Designing a minibinder against a DUF4019 domain-containing protein

The target is the DUF4019 domain-containing protein from Aureimonas sp. Leaf324.

Target sequence: MLVRTTFVSFGQAIETGNYSMLRDLASPGFRKRYSEAGLEQALAPLREAALQFGDAVLVVPRINAFERKGEGLIEIAGVWPSSPRASRYRLVFQAGSGAWQLFGFEVSAADDGEHAKAPR

Starting binder: SSEERLRYLKIFPPPKEEAERDRRRARRLARRILARGRNVLVYAPTEPDEDGFFPYLALVEAPPDVPVPPRPRRALEELLR

Predicted structure:
Amino acid sequence: MLVRTTFVSFGQAIETGNYSMLRDLASPGFRKRYSEAGLEQALAPLREAALQFGDAVLVVPRINAFERKGEGLIEIAGVWPSSPRASRYRLVFQAGSGAWQLFGFEVSAADDGEHAKAPR
Amino acid sequence: SSEERLRYLKIFPPPKEEAERDRRRARRLARRILARGRNVLVYAPTEPDEDGFFPYLALVEAPPDVPVPPRPRRALEELLR
């Protein structure tokens, strides 16, 4: 539930430029740190990459980890079957007024096992 | 068609200790991309917040022939430092 709602809100932002749904999910601290202009800047790479999250209601995300982090925070991590490549995600939620509020959001796309070469 | 790819996005830092870990991971990823001869565009604030965090950070892998504008280049230099 939380994962799908977050990705739907995220898809709304990158597909339409409407950040209100994402900000409505967020904790007060998140909203204070990110103006609409700040979110536009942070999300620009995703809009340019044409990642598609808009079909989130039709997709079952894979949850790989669920962890309490203390201080009323939880972390949910897993894989979202985005195009053109699946994304690893890590979401952090804060307990709020009867609901979990988005506190942190991380997405990455990297090849599994691509640690074979040691960079300098 | 552009072959730019989002490799990492963080838009709200967790507690300070985890933010430092996330930053180290992003740095290692950027170095791996550069070692393969590709460019990295970094989108981040030019200054950290009061706690030393960059409240958002994105890494986009790009072909080697794509010019890197001054702002993403400076942000990459800051990340690699």
């Amino acid at each position: 539930m939380l994962v799908r709602t977050t990705f739907v809100s995220f898809g709304q932002a990158i597909e339409t430029g409407n950040y209100s749904m994402l900000r409505d999910l967020a904790s007060p601290g998140f909203r204070k740190r990110y103006s609409e202009a700040g979110l536009e800047q942070a999300l620009a790479p995703l809009r340019e990459a044409a990642l598609q999250f808009g079909d989130a209601v039709l997709v079952v995300p894979r949850i790989n980890a669920f962890e309490r982090k203390g201080e009323g925070l939880i972390e949910i991590a897993g894989v979202w079957p985005s195009s053109p490549r699946a994304s690893r995600y890590r979401l952090v939620f804060q307990a709020g007024s009867g609901a979990w509020q988005l506190f942190g959001f991380e997405v990455s796309a990297a090849d599994d096992g691509e640690h074979a070469k040691a960079p300098r | 068609s552009s072959e730019e790819r989002l490799r990492y996005l963080k838009i709200f830092p967790p507690p300070k200790e985890e933010a430092e870990r996330d930053r180290r991971r992003a740095r290692r990823l950027a170095r791996r991309i550069l070692a393969r001869g590709r460019n990295v565009l970094v989108y981040a604030p030019t200054e950290p917040d009061e706690d030393g965090f960059f409240p958002y950070l994105a890494l986009v892998e790009a072909p080697p022939d794509v010019p890197v504008p001054p702002r993403p280049r400076r942000a990459l230099e800051e990340l690699l430092r």

All structures here are computed, and every verdict on binding comes from a prediction of the interface rather than a measurement.

Trial 1. Glu4Val replaces a binder loop residue that sits near the like charge of the target's Glu48. The variant is predicted to bind far better and becomes the template. Val4 packs against Glu48, and the binder shifts, its Glu3 gaining a salt bridge to the target's Arg85. Trading repulsion for nonpolar contact probably explains the gain.

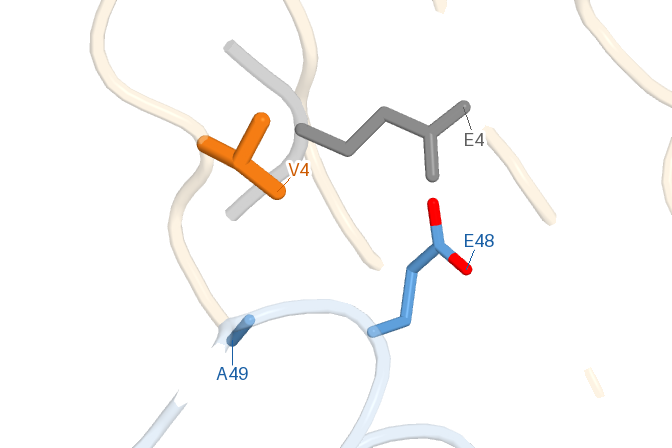
Glu4Val near target Glu48 and Ala49, with the old side chain gray, the new one orange and target residues blue. In every panel, a dashed line is a polar contact in that particular model; the description keeps to bonds found in a majority of the models.

Trial 2. Val60Tyr alters the binder's third strand, where valine rests on the target's Pro45 and Glu48. It ranks worse than the template. Tyr60 touches target Pro45 and Leu46 and hydrogen-bonds to the Ala42 backbone, but the binder moves and loses its Glu3 salt bridge. The ring may be too large to fit without displacing its neighbors.

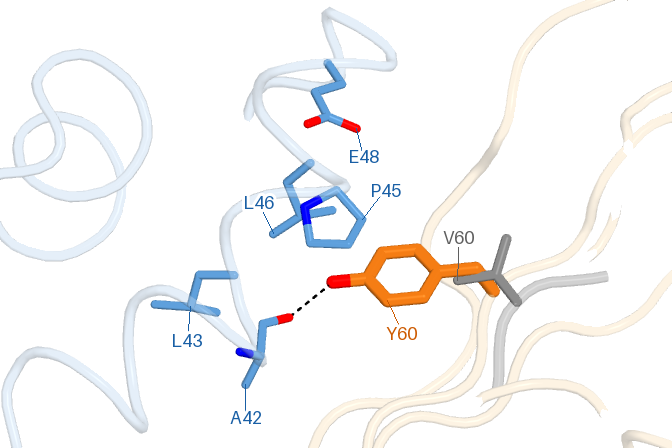
Val60Tyr beside target Ala42, Pro45, Leu46 and Glu48.

Trial 3. Val4Trp+Lys10Asn changes the valine on the target's Glu48 and a first-strand lysine that pairs with target Glu106, close to Arg90. A far weaker binder is expected. No reliable binding arrangement emerges, so added bulk, the lost charge or both could be responsible.

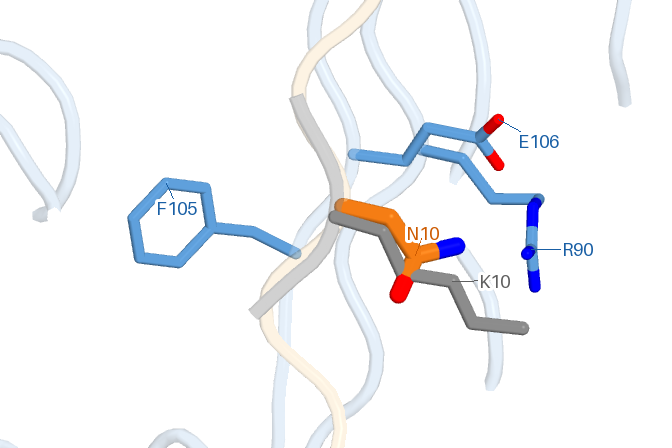
Lys10Asn with target Arg90, Phe105 and Glu106.

Trial 4. Arg7Tyr replaces a first-strand residue that only grazes the target's Ser108. The replacement is predicted to be deleterious. Tyrosine makes little contact either, while binder Ile11 loses its packing on target Phe30 and binder Phe12 its backbone hydrogen bond to target Tyr34. The cost may lie in these changes farther along the strand.

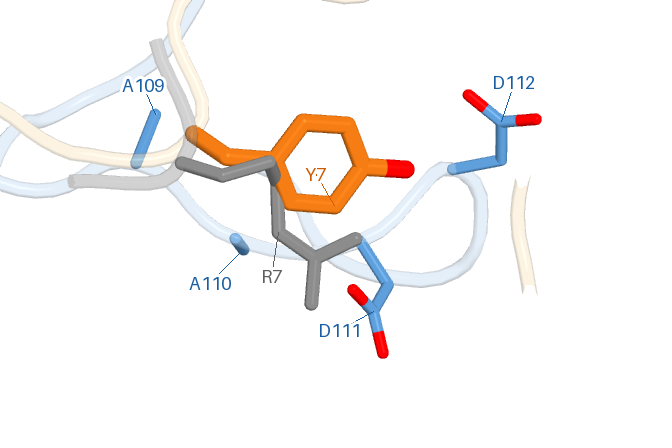
Arg7Tyr near target Ala109, Asp111 and Asp112.

Trial 5. Tyr8Phe+Asp51Trp changes a strand residue that brushes the target's Val107 and Ser108, and a loop residue salt-bridged to target Arg33. The pair ranks far better and is carried forward. Phe8 keeps the same light contacts and Trp51 only skims Arg33, so the contacts do not explain the gain, and this trial alone cannot divide the credit.

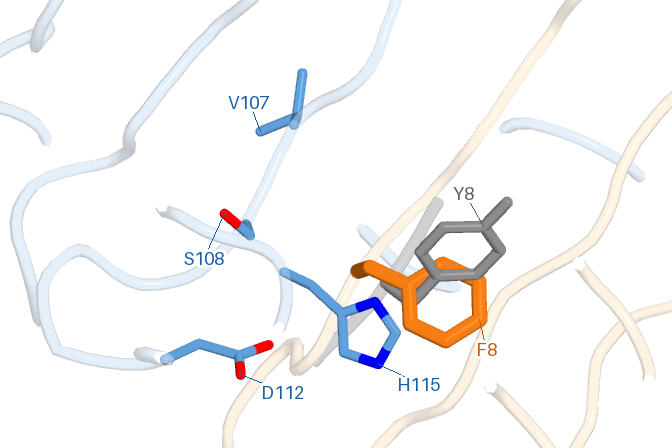
Tyr8Phe near target Val107 and Ser108.

Trial 6. Arg7Lys+Phe12Ala alters the arginine at the edge of the target's Ser108 and Ala109, and a loop phenylalanine lying on target Arg90, Val92 and Gly104 through Glu106. Predicted binding is far worse. Lys7 remains peripheral, and Ala12 hardly reaches the target. Emptying the broad patch under the ring is the likelier cause, though the replacements are not separated.

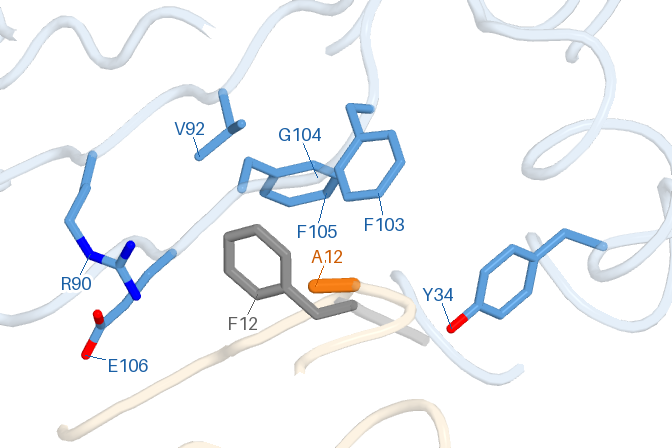
Phe12Ala with target Arg90, Val92 and Phe103 through Glu106.

Trial 7. Tyr43Ile changes the binder's second strand, where tyrosine covers Ala44 and Pro45 on a target helix. This variant ranks far worse, and the model cannot place it with confidence. Aromatic rings stack well on proline, and a shorter, branched side chain probably cannot supply that flat surface.

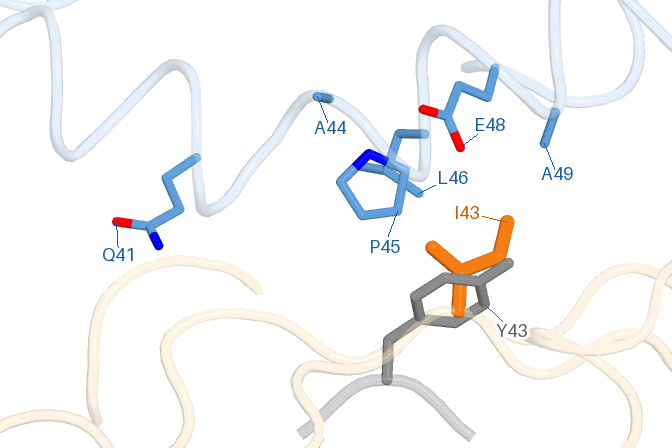
Tyr43Ile beside target Ala44 and Pro45.

Trial 8. Phe8Arg replaces the ring that lightly touches the target's Val107 and Ser108. The result is expected to be a weaker binder. Arg8 comes just within reach of target Glu106 without forming a salt bridge, and binder Val4 loses contact with target Glu48. The new charge apparently earns nothing here.

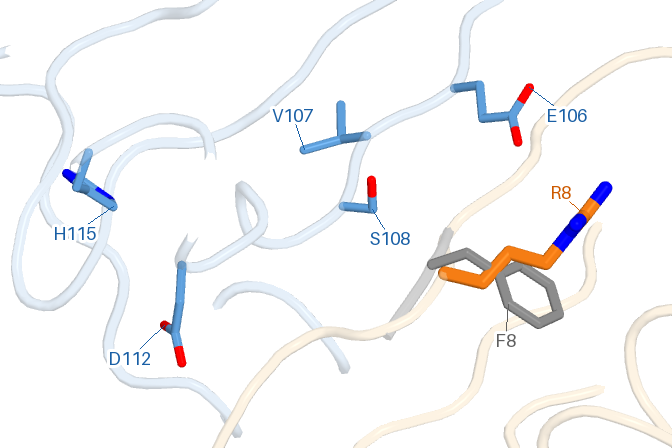
Phe8Arg near target Glu106, Val107 and Ser108.

Trial 9. Pro14Ser changes a binder loop residue with no lasting contact with the target. It is predicted to be beneficial and joins the template. Serine makes no consistent contact either, so the interface offers no explanation. A more flexible backbone might help the nearby binder Phe12 settle.

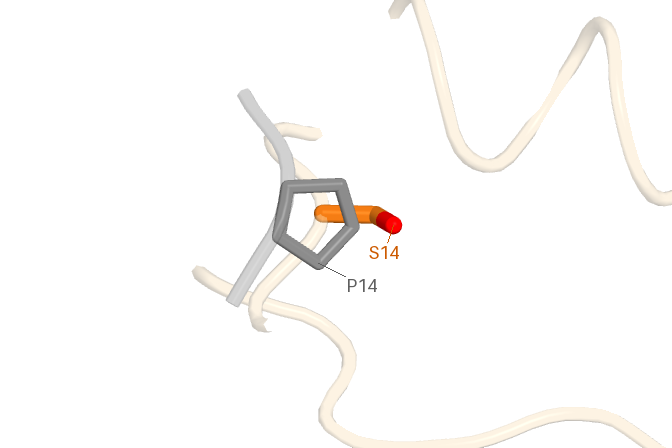
Pro14Ser, with no target residue close enough to be drawn.

Trial 10. Leu6Trp+Pro55Phe changes two binder residues. Leu6 packs on the target's Val107 and Ser108 and pairs its backbone with Ala109, while the loop residue Pro55 rests on target Tyr34 and accepts its hydrogen bond. The combination ranks far worse, with no dependable model of the complex. Either large ring could crowd a close fit.

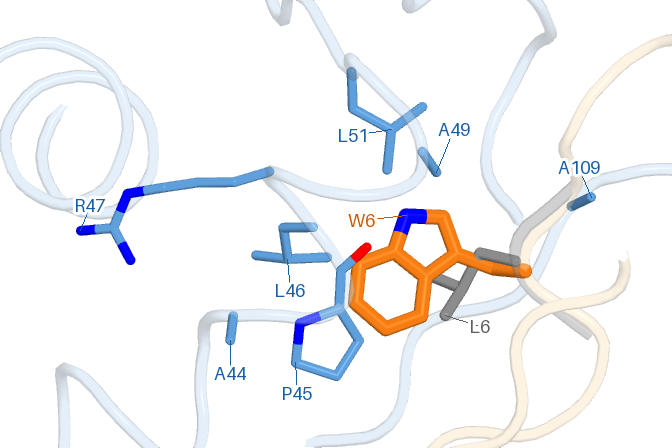
Leu6Trp laid onto the earlier design's pose, near target Leu46, Leu51 and Ala109.

Trial 11. Phe8Tyr restores the starting residue where phenylalanine skims the target's Val107 and Ser108. The variant is predicted to bind far worse. Tyr8 hydrogen-bonds to target Glu106, but the binder shifts, losing its Glu3 salt bridge and the packing of its Leu6 on Val107 and Ser108. The hydroxyl seems to favor a poorer placement, which suggests that Tyr8Phe contributes to the gain in trial 5.

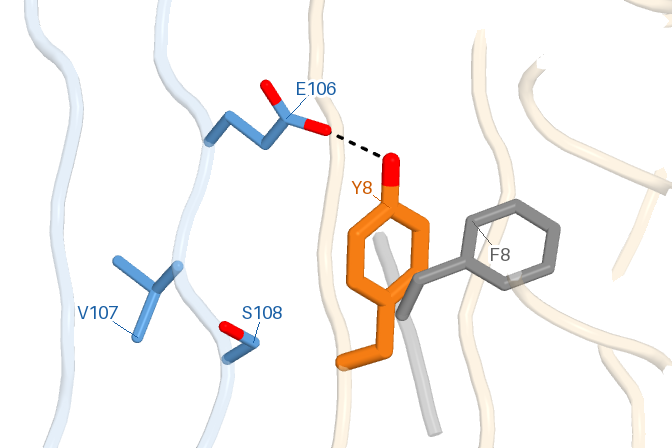
Phe8Tyr with target Glu106, Val107 and Ser108.

Trial 12. Leu9Ile+Ala58Leu changes two binder strand residues. Leu9 packs on the target's Leu46 and pairs its backbone with Val107, and Ala58 sits against target Pro45. The pair is predicted to be strongly deleterious, and the binder's position becomes uncertain. Both replacements stay hydrophobic, so altered branching or extra volume is the more plausible problem.

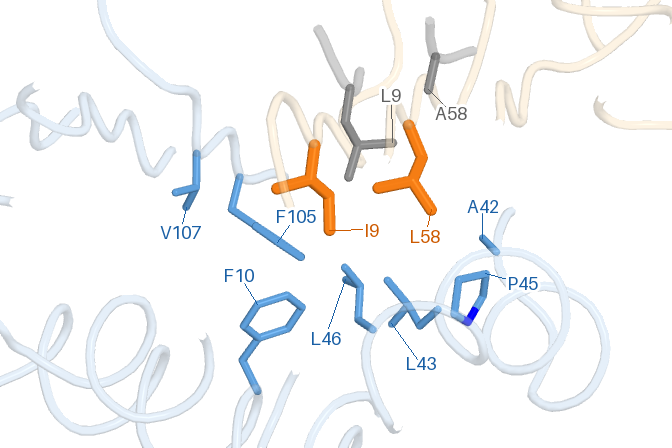
Leu9Ile+Ala58Leu around target Pro45, Leu46 and Val107.

Trial 13. Arg5Glu reverses a first-strand charge that lies near the target's Arg85, at a position that also packs on target Ala109. It ranks far worse. Glu5 forms a salt bridge with Arg85, but binder Glu3 loses its own, and binder Leu6 comes off target Val107 and Ser108. The new acid may simply take over an existing partner while unsettling the strand.

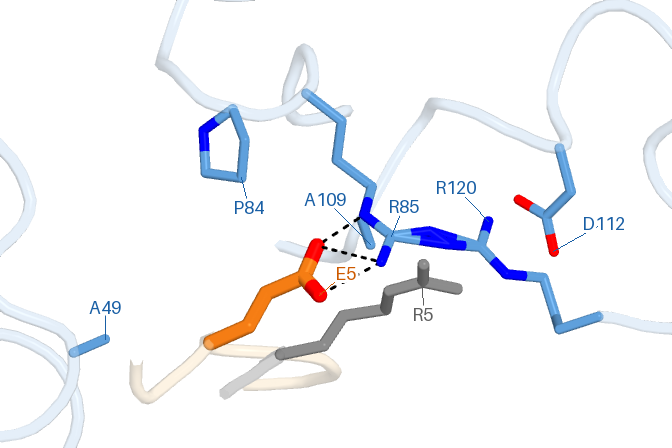
Arg5Glu near target Arg85 and Ala109.

Trial 14. Arg5Glu+Trp51Gly repeats that reversal beside the target's Arg85 and removes the tryptophan, which in the current template packs on target Lys32 and Arg33. The prediction is for a weaker binder. Glu5 again takes Arg85 from binder Glu3, and Gly51 has no stable contact. The drop is smaller than with Arg5Glu alone, so Trp51 looks dispensable, at least in this background.

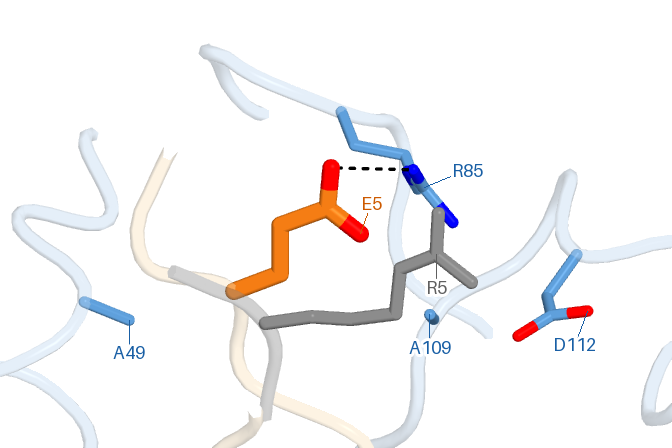
Arg5Glu with target Arg85 and Ala109.

Trial 15. Arg5His puts a shorter, largely uncharged side chain in place of the arginine by the target's Arg85 and Ala109. This is predicted to bind far worse. His5 packs on target Pro84 instead, while binder Glu3 loses its salt bridge and binder Leu6 leaves target Ser108. Despite its like-charged neighbor, arginine seems to keep this end of the strand in place.

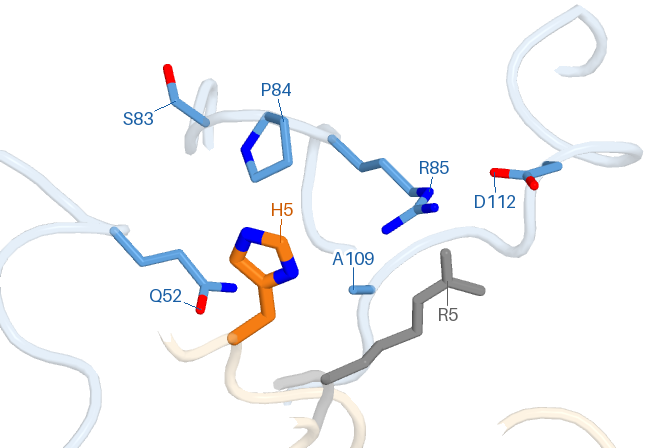
Arg5His near target Pro84, Arg85 and Ala109.

Trial 16. Arg5Pro+Phe8Leu changes the arginine on the target's Ala109 and the ring beside target Val107 and Ser108. The variant ranks far worse and yields no trustworthy complex. Proline lacks a backbone NH and tends to disrupt strands, but other replacements at both positions are also unfavorable, so either could contribute.

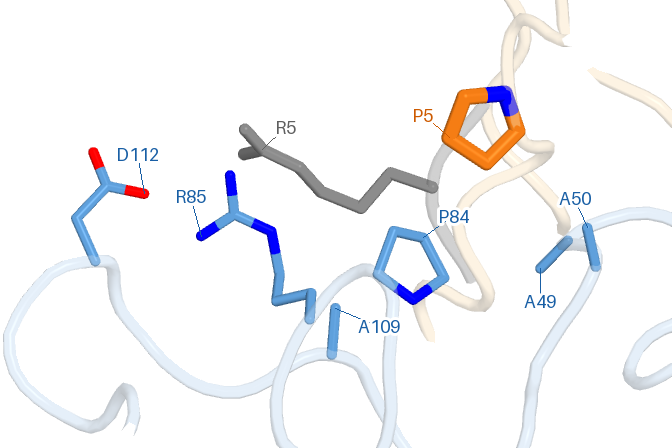
Arg5Pro laid onto the earlier design's pose, near target Arg85 and Ala109.

Trial 17. Tyr56Gly+Val60Gly strips the third strand of side chains that touch the target's Ala42, Pro45 and Glu48. A far weaker binder is predicted, with no well-defined placement. The glycines remove packing against the target helix and may also destabilize the binder's own sheet.

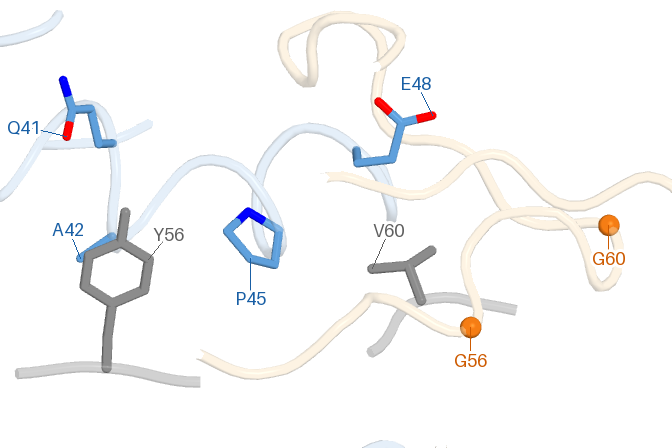
Tyr56Gly+Val60Gly laid onto the earlier design's pose, near target Ala42, Pro45 and Glu48.

Trial 18. Phe12Ile+Tyr56Arg replaces the ring spanning the target's Arg90, Val92 and Phe103 through Glu106, and the tyrosine on target Ala42. Together they rank far worse. Ile12 retains only target Val92, Gly104 and Phe105, while Arg56 keeps Ala42 and adds a hydrogen bond to the target's Gln41 backbone. Reduced coverage at position 12 would fit trial 6, although Arg56 may share the blame.

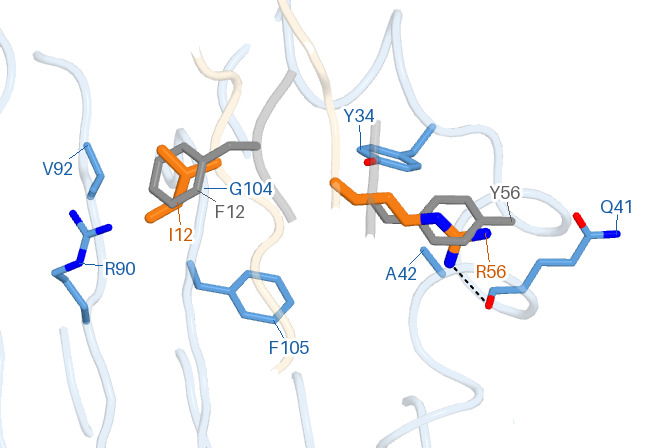
Phe12Ile+Tyr56Arg with target Gln41, Ala42, Val92, Gly104 and Phe105.

Trial 19. Ala58Tyr enlarges the small third-strand residue against the target's Pro45. The replacement is predicted to be strongly deleterious. Tyr58 reaches target Leu43 and Leu46 and hydrogen-bonds to the Ala42 backbone, but the binder shifts, and its Glu3 and Val4 lose their partners. As with Val60Tyr, the ring probably pushes the sheet out of position.

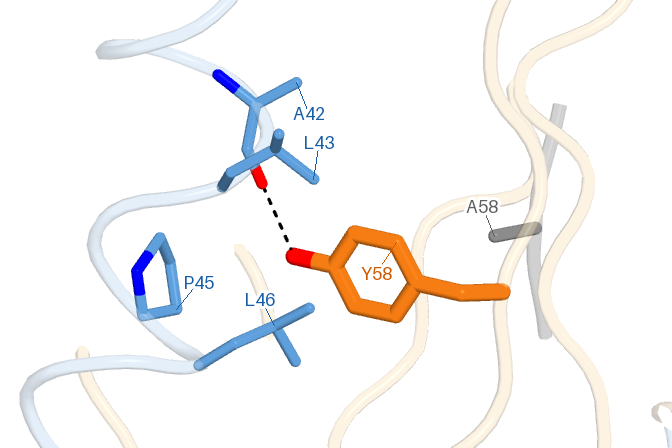
Ala58Tyr beside target Ala42, Leu43, Pro45 and Leu46.

The best design carries Glu4Val+Tyr8Phe+Pro14Ser+Asp51Trp. It ranks far better than the starting binder and has a confidently predicted interface.

Final binder: SSEVRLRFLKIFPSPKEEAERDRRRARRLARRILARGRNVLVYAPTEPDEWGFFPYLALVEAPPDVPVPPRPRRALEELLR

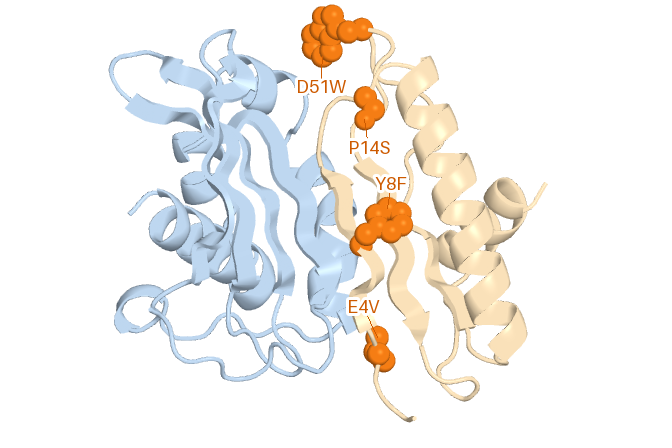
The final complex, with the target pale blue, the binder pale orange and side chains that differ from the start as orange spheres.

The predictions favor a binder that extends the target's sheet, with the backbones of binder Leu6, Leu9 and Ile11 pairing with target Ala109, Val107 and Phe105. Their aliphatic side chains supply packing, Ile11 notably against target Phe30 and Tyr34. Binder position 12 appears to need a broad aromatic ring over target Val92 and its neighbors, though it is only varied alongside other replacements.

Against the target helix around Pro45, the preferred binder residues are an aromatic Tyr43 and compact Ala58 and Val60, with a nonpolar Val4 facing target Glu48. Elsewhere, the models favor keeping binder Arg5 and Arg7, Glu3 paired with target Arg85, phenylalanine at position 8 and serine at 14.

The main things to avoid are an acid at binder position 4, a polar tip at 8 and bulk at 58 or 60. A new hydrogen bond or salt bridge is no guarantee of better predicted binding, since here it repeatedly comes at the expense of existing contacts.